Client: One arginine on a target loop meets the starting binder through a salt bridge, side-chain packing and a backbone hydrogen bond. It belongs to an RNA pseudouridine synthase from Planctomycetota, and the binder is a nanobody.

Target sequence: MHEPRVLFERSGVIALAKPPGLATQAPPGIDSVERWLRGRLAPGAYLGIPHRLDRAVSGVLLMAATPRAARQLSRQFERRLVAKHYLAIVECRGDLPPSAAGAEWHDQVVKVPDEARARLADAAEGKLALTVARTLAADVPAAGRAILGLEPRTGRMHQLRLQAAARGLPIVGDRLYDPAADTDWSGPAAEAGIEPPIALHAWRIGFRDPDTGADVVAEVPLPDSWPAPARAAVS

Starting nanobody: QVQLQESGGGLVQAGGSLRLSCKASGITSRINFMTWYRQAPGKERELVALIGRAGITDTVDSVKGRFTISRDNVQNTVYLEMNNLKPEDTAVYYCNASAAGSWIEYWGQGTQVTVSS

Co-folded model of the target and the binder:
């Protein structure tokens, strides 16, 4: 819908707000955050992409303007030293997680061959997916829905979407993992072969400055497209 | 505000065993994952093992079968049982805790483990 926005640049890290519906990276001819940013950098400038958000997901995205920052950020992700906090609106078809310490969601996840999706698997087949899920507000923005805080400790394909759906708490608008998904959130974009936006937002990311080692937090407020009650409930 | 205190490090011969402890104090009700990291001289800090409040564990391949992480939720203490120690396990071992809703992680001061050959 809208363009990315640069939040700040420091020590070779570029923190961005990614709008929903825009891919992090894409083949030539298709818009992406990478393409948008390269158009605003000097010709030949380095750009590293140590992590990605799904096209459908909004929120904070880190990129690297130097090879050193790219290596340092990538190592932080690999060693699980990056704190990631997502907000989601979910349909409440299953039990909500507790509000304080939350529930520990653990699953084995595999990519489905030749499809842009993942599924749950047994321990011999999959890769471990770990998330802490907390209920932040029940019956918000409406009865039968809730706002969850989701804190993944791993980064498997579609991890949060799959884990939530498997517990009867599918993310609103997520037609890939919820066959009953409401079209009003995302509209009919699925017919165009482009995954529509879903109610999942990468709210905050905590990492270490590649040069100084200081703790840095990047935050993207909830988009204006989220209902006002949901935006008000997260403060 | 979580404070972490490690203990149990020391000097041990190759093939020996040690048990590290990390006690959490302060506002501990939101702690979910507690993790042991280690840092050898001149190297970067690396993950060793992690345990959730519900007992789910994840241990790196290099120590699988030799190190066991466990947790006492009543005492707010996490343990690392280290068996068949090797000189390459020599490092400062750091306890780490992540709390639900916190974007930063808490760290202890570290405890030295030295394995002589």
């Amino acid at each position: 819908m809208h363009e990315p926005r640069v939040l700040f640049e420091r020590s070779g890290v570029i923190a961005l707000a990614k709008p929903p519906g825009l891919a992090t990276q894409a083949p030539p001819g298709i818009d992406s955050v990478e393409r948008w940013l390269r158009g605003r950098l000097a010709p030949g400038a380095y750009l590293g992409i140590p992590h990605r958000l799904d096209r459908a997901v909004s929120g904070v995205l880190l990129m690297a303007a130097t090879p050193r920052a790219a290596r340092q950020l990538s190592r932080q992700f690999e060693r699980r030293l990056v704190a990631k906090h997502y907000l989601a609106i979910v349909e409440c078809r299953g039990d909500l997680p507790p509000s304080a310490a939350g529930a520990e969601w653990h699953d084995q996840v595999v990519k489905v061959p030749d499809e842009a999706r993942a599924r749950l698997a047994d321990a011999a087949e999959g890769k471990l997916a770990l998330t802490v899920a907390r209920t932040l507000a029940a019956d918000v923005p409406a009865a039968g829905r809730a706002i969850l805080g989701l804190e993944p400790r791993t980064g498997r394909m579609h991890q949060l979407r799959l884990q939530a759906a498997a517990r009867g708490l599918p993310i609103v608008g997520d037609r890939l993992y919820d066959p009953a998904a409401d079209t009003d959130w995302s509209g009919p974009a699925a017919e165009a072969g482009i995954e529509p936006p879903i109610a999942l937002h990468a709210w905050r990311i905590g990492f270490r400055d590649p040069d100084t080692g200081a703790d840095v937090v990047a935050e993207v407020p909830l988009p204006d497209s989220w209902p006002a009650p949901a935006r008000a409930a997260v403060s | 505000q979580v404070q972490l205190q490690e203990s149990g490090g020391g000097l041990v011969q190759a093939g020996g065993s040690l048990r590290l402890s990390c006690k959490a104090s302060g506002i501990t009700s939101r702690i979910n994952f507690m993790t042991w990291y280690r840092q050898a001289p001149g190297k970067e800090r690396e993950l060793v093992a992690l345990i959730g409040r519900a007992g789910i564990t994840d241990t790196v391949d290099s120590v699988k079968g030799r190190f066991t992480i466990s947790r006492d939720n009543v005492q707010n203490t996490v343990y690392l049982e280290m068996n068949n120690l090797k000189p390459e396990d020599t490092a400062v071992y750091y306890c780490n805790a992540s709390a639900a809703g916190s974007w930063i992680e808490y760290w202890g001061q570290g405890t030295q483990v030295t394995v002589s050959s």

Consultant: That is the target's Arg80, numbering sequentially along each chain rather than by an antibody scheme. All the structures and binding effects here are computed, not measured.

Client: Do Asn32→Gly in CDR1 and Arg53→Tyr in CDR2 together loosen the hold on the target?

Consultant: Yes, the predicted hold is far weaker. Asn32 hydrogen-bonds to the target's Glu104 and Ala101 backbone, while Arg53's backbone also bonds to Glu104. Glycine cannot supply those side-chain bonds, but the variant has no reliable placement and either mutation could be responsible.

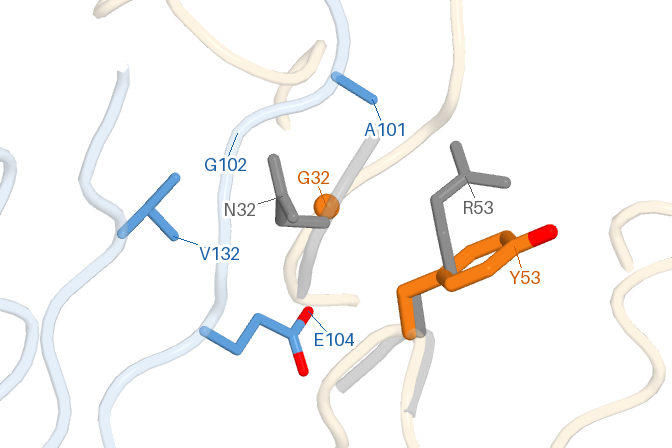
Asn32→Gly and Arg53→Tyr near the target's Ala101, Glu104 and Val132, with old side chains gray, new ones orange and target residues blue. Throughout, dashed lines are the polar contacts of just the one model drawn; only those that persist from model to model count as bonds in the text.

Client: Is the CDR2 variant Gly52→Arg worse at binding than the starting design?

Consultant: Yes, far worse in the prediction. Gly52 only grazes the target's Glu104. Arginine might pair with that acid, yet no dependable complex emerges, suggesting too little room.

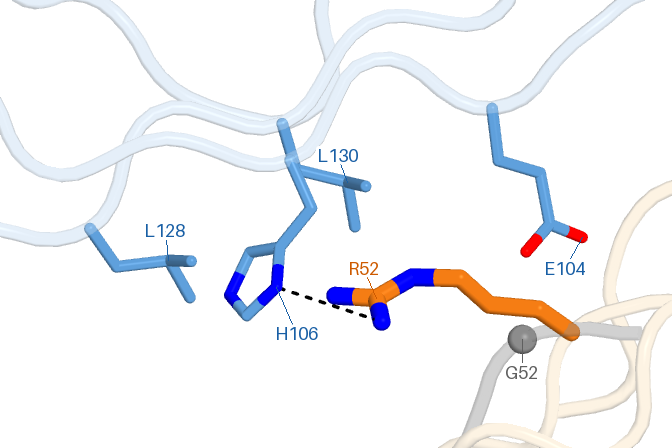
Gly52→Arg beside the target's Glu104, His106 and Leu130.

Client: Is Asp58→Thr in CDR2 with Ser98→Tyr in CDR3 an improvement?

Consultant: No, a large predicted regression. Asp58 forms the salt bridge to Arg80, and Ser98 hydrogen-bonds to the target's Arg153. One mutation removes a charge, the other adds bulk, and their effects cannot be separated. The binding position becomes uncertain, and the starting design stays.

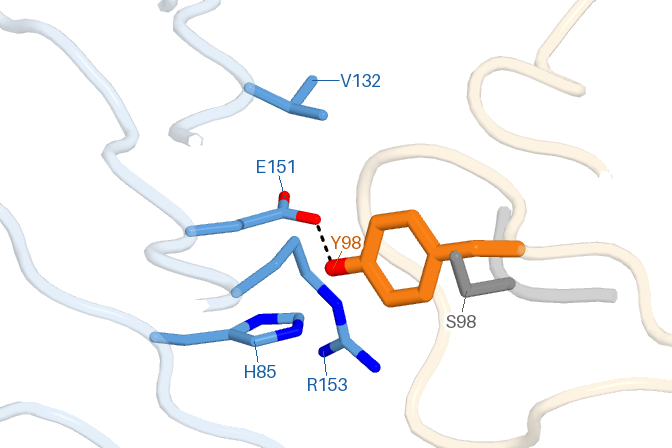
Ser98→Tyr near the target's His85, Glu151 and Arg153.

Client: Do Ile104→Phe and Glu105→Gly, both in CDR3, weaken the hold?

Consultant: No, it is predicted to become firmer, and both carry forward. Ile104 has no stable contact, whereas phenylalanine lies against the target's Gly206, Phe207, Asp215 and Val217. Gly105 gives up a salt bridge to Arg153, while the binder's Trp103 gains packing on Ala83 and Ile205. Covering this largely nonpolar strand surface plausibly outweighs the lost bridge, though neither mutation is tested alone.

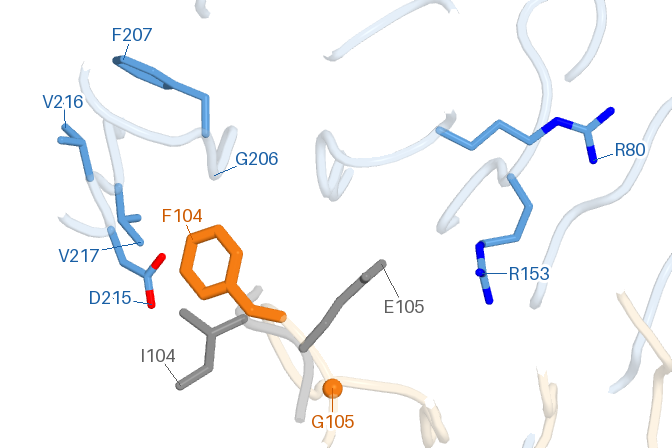
Ile104→Phe and Glu105→Gly with the target's Arg153, Gly206, Phe207 and Val217.

Client: Is Gly52→Asn with CDR3's Gly101→Ile worse than the best design so far?

Consultant: Yes, it is modelled as far worse, with no trustworthy pose. Gly101's backbone hydrogen-bonds to the target's Glu151, and a branched side chain could obstruct that approach. Position 52 also grows beside Glu104, so the cause is ambiguous.

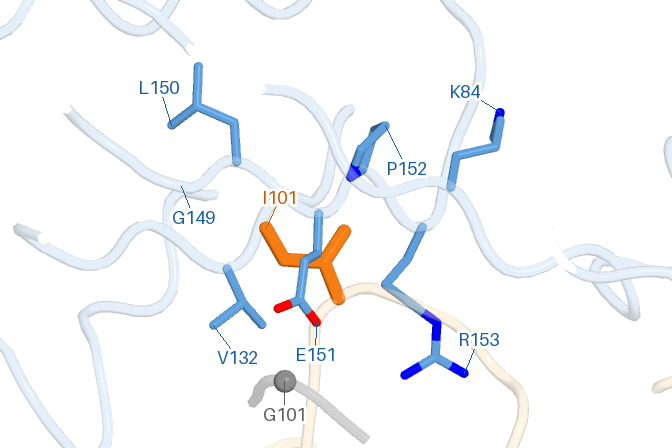
Gly101→Ile near the target's Glu151 and Arg153, with the variant laid onto the earlier design's pose.

Client: Does Asn32→Met with Trp103→Thr improve binding?

Consultant: No, predicted binding is about the same, so neither is kept. Met32 trades the bond to the target's Ala101 for packing on Ala103 and Glu104, and still touches Val132. Trp103 covers the target's Ala83, His85, Arg204, Ile205, Gly206 and Val217; threonine reaches only Val217. The large ring seems dispensable, unless methionine is compensating.

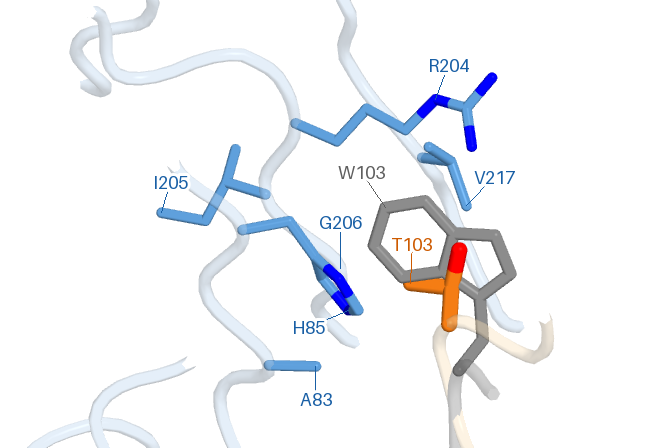
Trp103→Thr against the target's Ala83, His85, Ile205 and Val217.

Client: Do Asp58→Gly and Phe104→Tyr reduce the hold?

Consultant: Yes, sharply, according to the prediction. Glycine cannot bridge to Arg80, and tyrosine adds a hydroxyl to the ring resting on the target's Gly206 and Phe207. Either might hurt; the modelled complex is too uncertain to say which.

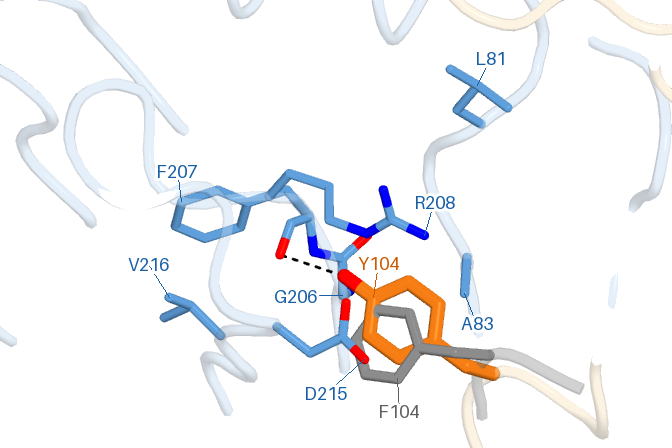
Phe104→Tyr near the target's Gly206, Phe207 and Asp215.

Client: Is Phe33→Trp in CDR1 with Ser102→His in CDR3 worse than the best design so far?

Consultant: Yes, computed binding is far worse. Phe33 nestles among the target's Glu104, Leu130, Val132 and Arg153, and Ser102's backbone bonds to His85. Both replacements are larger and may crowd these spots, but there is no convincing pose to inspect.

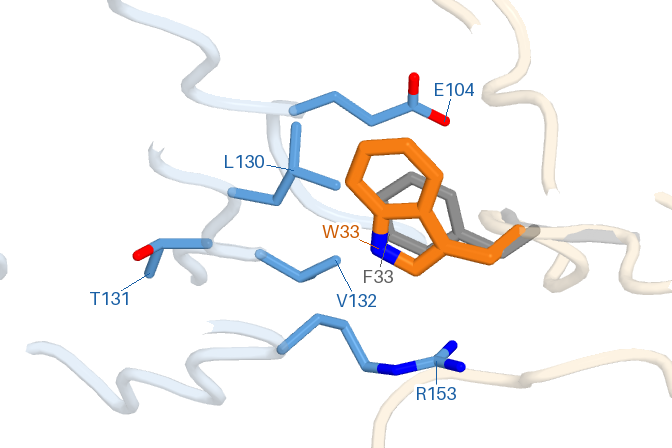
Phe33→Trp among the target's Glu104, Leu130, Val132 and Arg153.

Client: Is Arg53→Tyr with Asp58→Glu an improvement?

Consultant: No, a large predicted regression. Tyr53 keeps the backbone bond to the target's Glu104, and Glu58 keeps both the Arg80 bridge and packing on Leu128. The binder's Tyr37 and Ser102 lose bonds to Arg79 and His85, while its Arg30 gains one. These shifts hardly explain so large a drop.

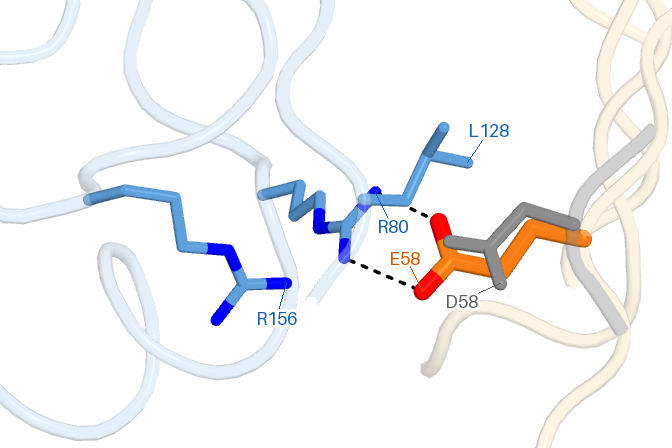
Asp58→Glu beside the target's Arg80 and Leu128.

Client: Does Gly52→Asn alone loosen the hold?

Consultant: Yes, the predicted hold is reduced. Asparagine gains a hydrogen bond and packing with the target's Glu104, but the binder's Phe33, Glu44 and Trp107 lose packing on Glu104, Arg75 and Leu81, respectively. A side chain here may push the binder out of place. The steeper fall with Gly101→Ile suggests that isoleucine does additional harm.

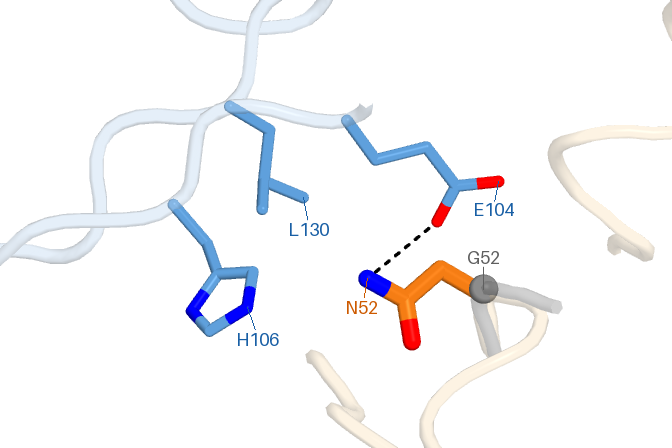
Gly52→Asn beside the target's Glu104, His106 and Leu130.

Client: Is the Trp103→Ile variant worse than the best design so far?

Consultant: No, it is predicted to be far better, and it carries forward. Isoleucine keeps tryptophan's contacts with the target's Ala83, His85 and Arg204 through Gly206, losing Val217. The binder's Phe104 now reaches Val216 as well, although Tyr37 and Ser102 each lose a hydrogen bond. A compact nonpolar side chain probably lets CDR3 settle better on these strands.

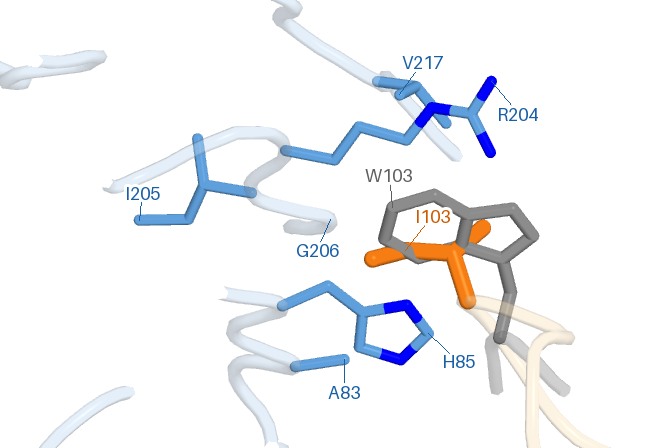
Trp103→Ile against the target's Ala83, His85, Arg204, Ile205 and Gly206.

Client: Does Thr35→Arg in CDR1 with Ile56→Tyr in CDR2 improve binding?

Consultant: No, it is a large predicted setback, without a credible binding position. Thr35 just brushes the target's Arg153, so arginine there risks repulsion. Ile56 rests on the target's His106 and Leu130, where tyrosine may be too bulky. Neither explanation is isolated.

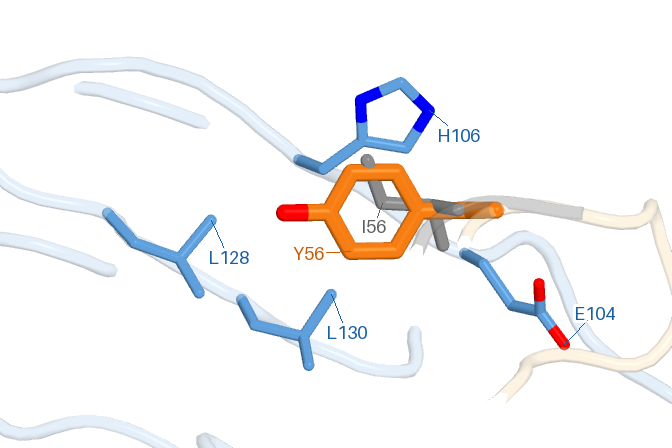
Ile56→Tyr near the target's His106, Leu128 and Leu130.

Client: Does Ile103→Val weaken the hold?

Consultant: No, the predicted hold is about the same, and isoleucine stays. Valine gives up isoleucine's broad packing but touches the target's Val217 and makes a backbone bond to His85, while the binder's Gly101 loses its bond to Glu151. Either branched, nonpolar residue seems to suit this position.

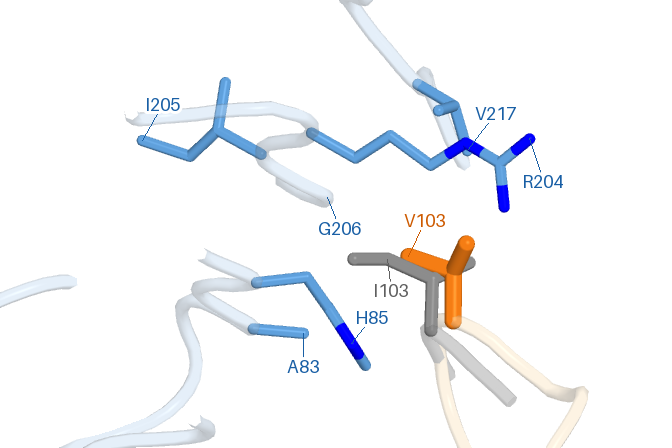
Ile103→Val near the target's His85, Ile205 and Val217.

Client: Is Ile56→Ala worse than the best design so far?

Consultant: Yes, it is predicted to be worse. Alanine still touches the target's His106 but no longer reaches Leu130, and that lost hydrophobic contact is the likely cost.

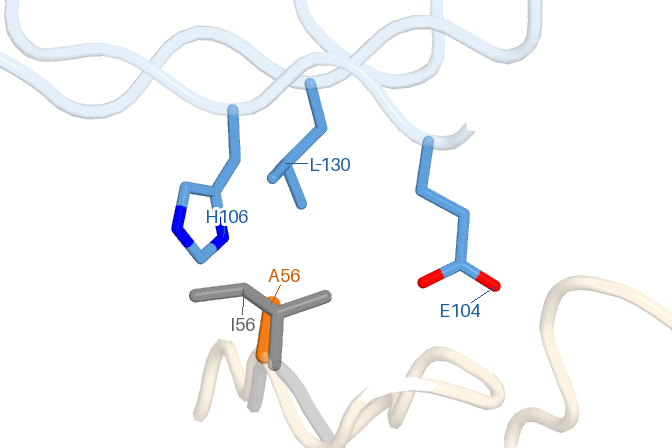
Ile56→Ala beside the target's His106 and Leu130.

Client: Is Ser102→Gln with Gly105→Asn, both in CDR3, an improvement?

Consultant: Yes, a predicted improvement, and both are kept. Ser102 now only skims the target's His85, whereas Gln102 restores the backbone bond. Asn105, like glycine, has no lasting contact. The framework's Tyr37 and Arg45 gain bonds to the target's Arg79. The loop may be better shaped, but neither mutation can be credited alone.

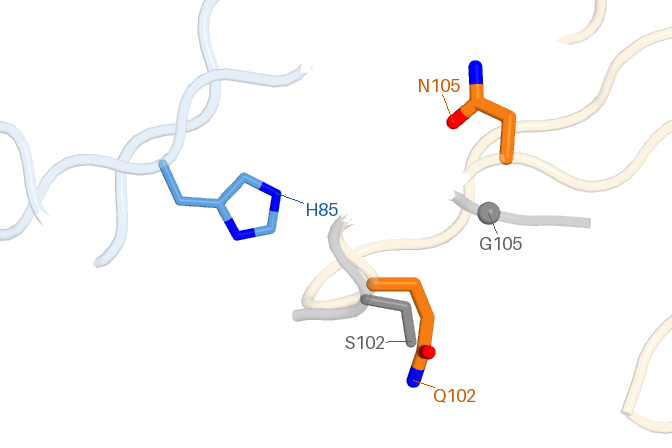
Ser102→Gln and Gly105→Asn with the target's His85.

Client: Which design is best overall?

Consultant: That last variant, with Trp103→Ile, Ile104→Phe, Ser102→Gln and Glu105→Asn relative to the start. Its predicted binding is far better than the starting design's, and its interface is modelled with confidence.

Final nanobody: QVQLQESGGGLVQAGGSLRLSCKASGITSRINFMTWYRQAPGKERELVALIGRAGITDTVDSVKGRFTISRDNVQNTVYLEMNNLKPEDTAVYYCNASAAGQIFNYWGQGTQVTVSS

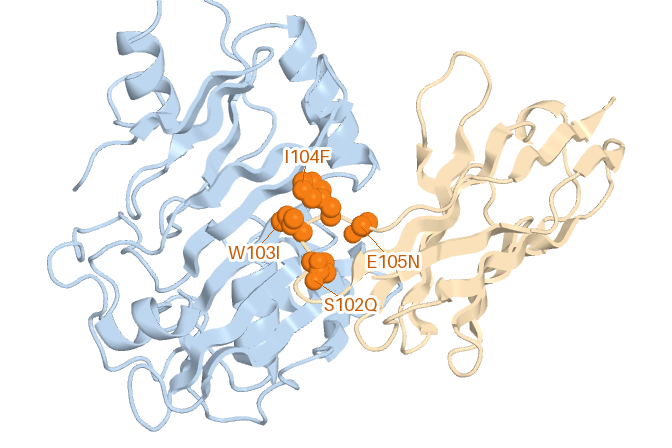
The final complex, with the target pale blue, the binder pale orange and side chains that differ from the start as orange spheres.

Client: What does this target want from a binder?

Consultant: The predictions favor nonpolar CDR3 side chains on the target's strands around His85 and Ile205 to Val217: isoleucine or valine at binder position 103, beside Phe104. Gln102 with Asn105 is favored as a pair, and a salt bridge from position 105 appears unnecessary. Position 52 does best as glycine, and position 56 with enough hydrophobic length to reach the target's Leu130.

The best model also keeps the binder's Phe33 on Leu130 and Val132, Ser98 bonded to Arg153, and Gly101 bonded to Glu151. The target's Arg75, Arg79 and Arg80 are met by the binder's acidic Glu44 and Asp58 and by hydrogen bonds from Tyr37.

The predictions argue against adding a side chain at binder position 52, cutting 56 down to alanine or keeping tryptophan at 103. Extra bulk at 33, 35, 56, 98 or 101, tyrosine at 53 or 104, and replacing Asp58 also look risky, though that evidence comes only from paired mutations.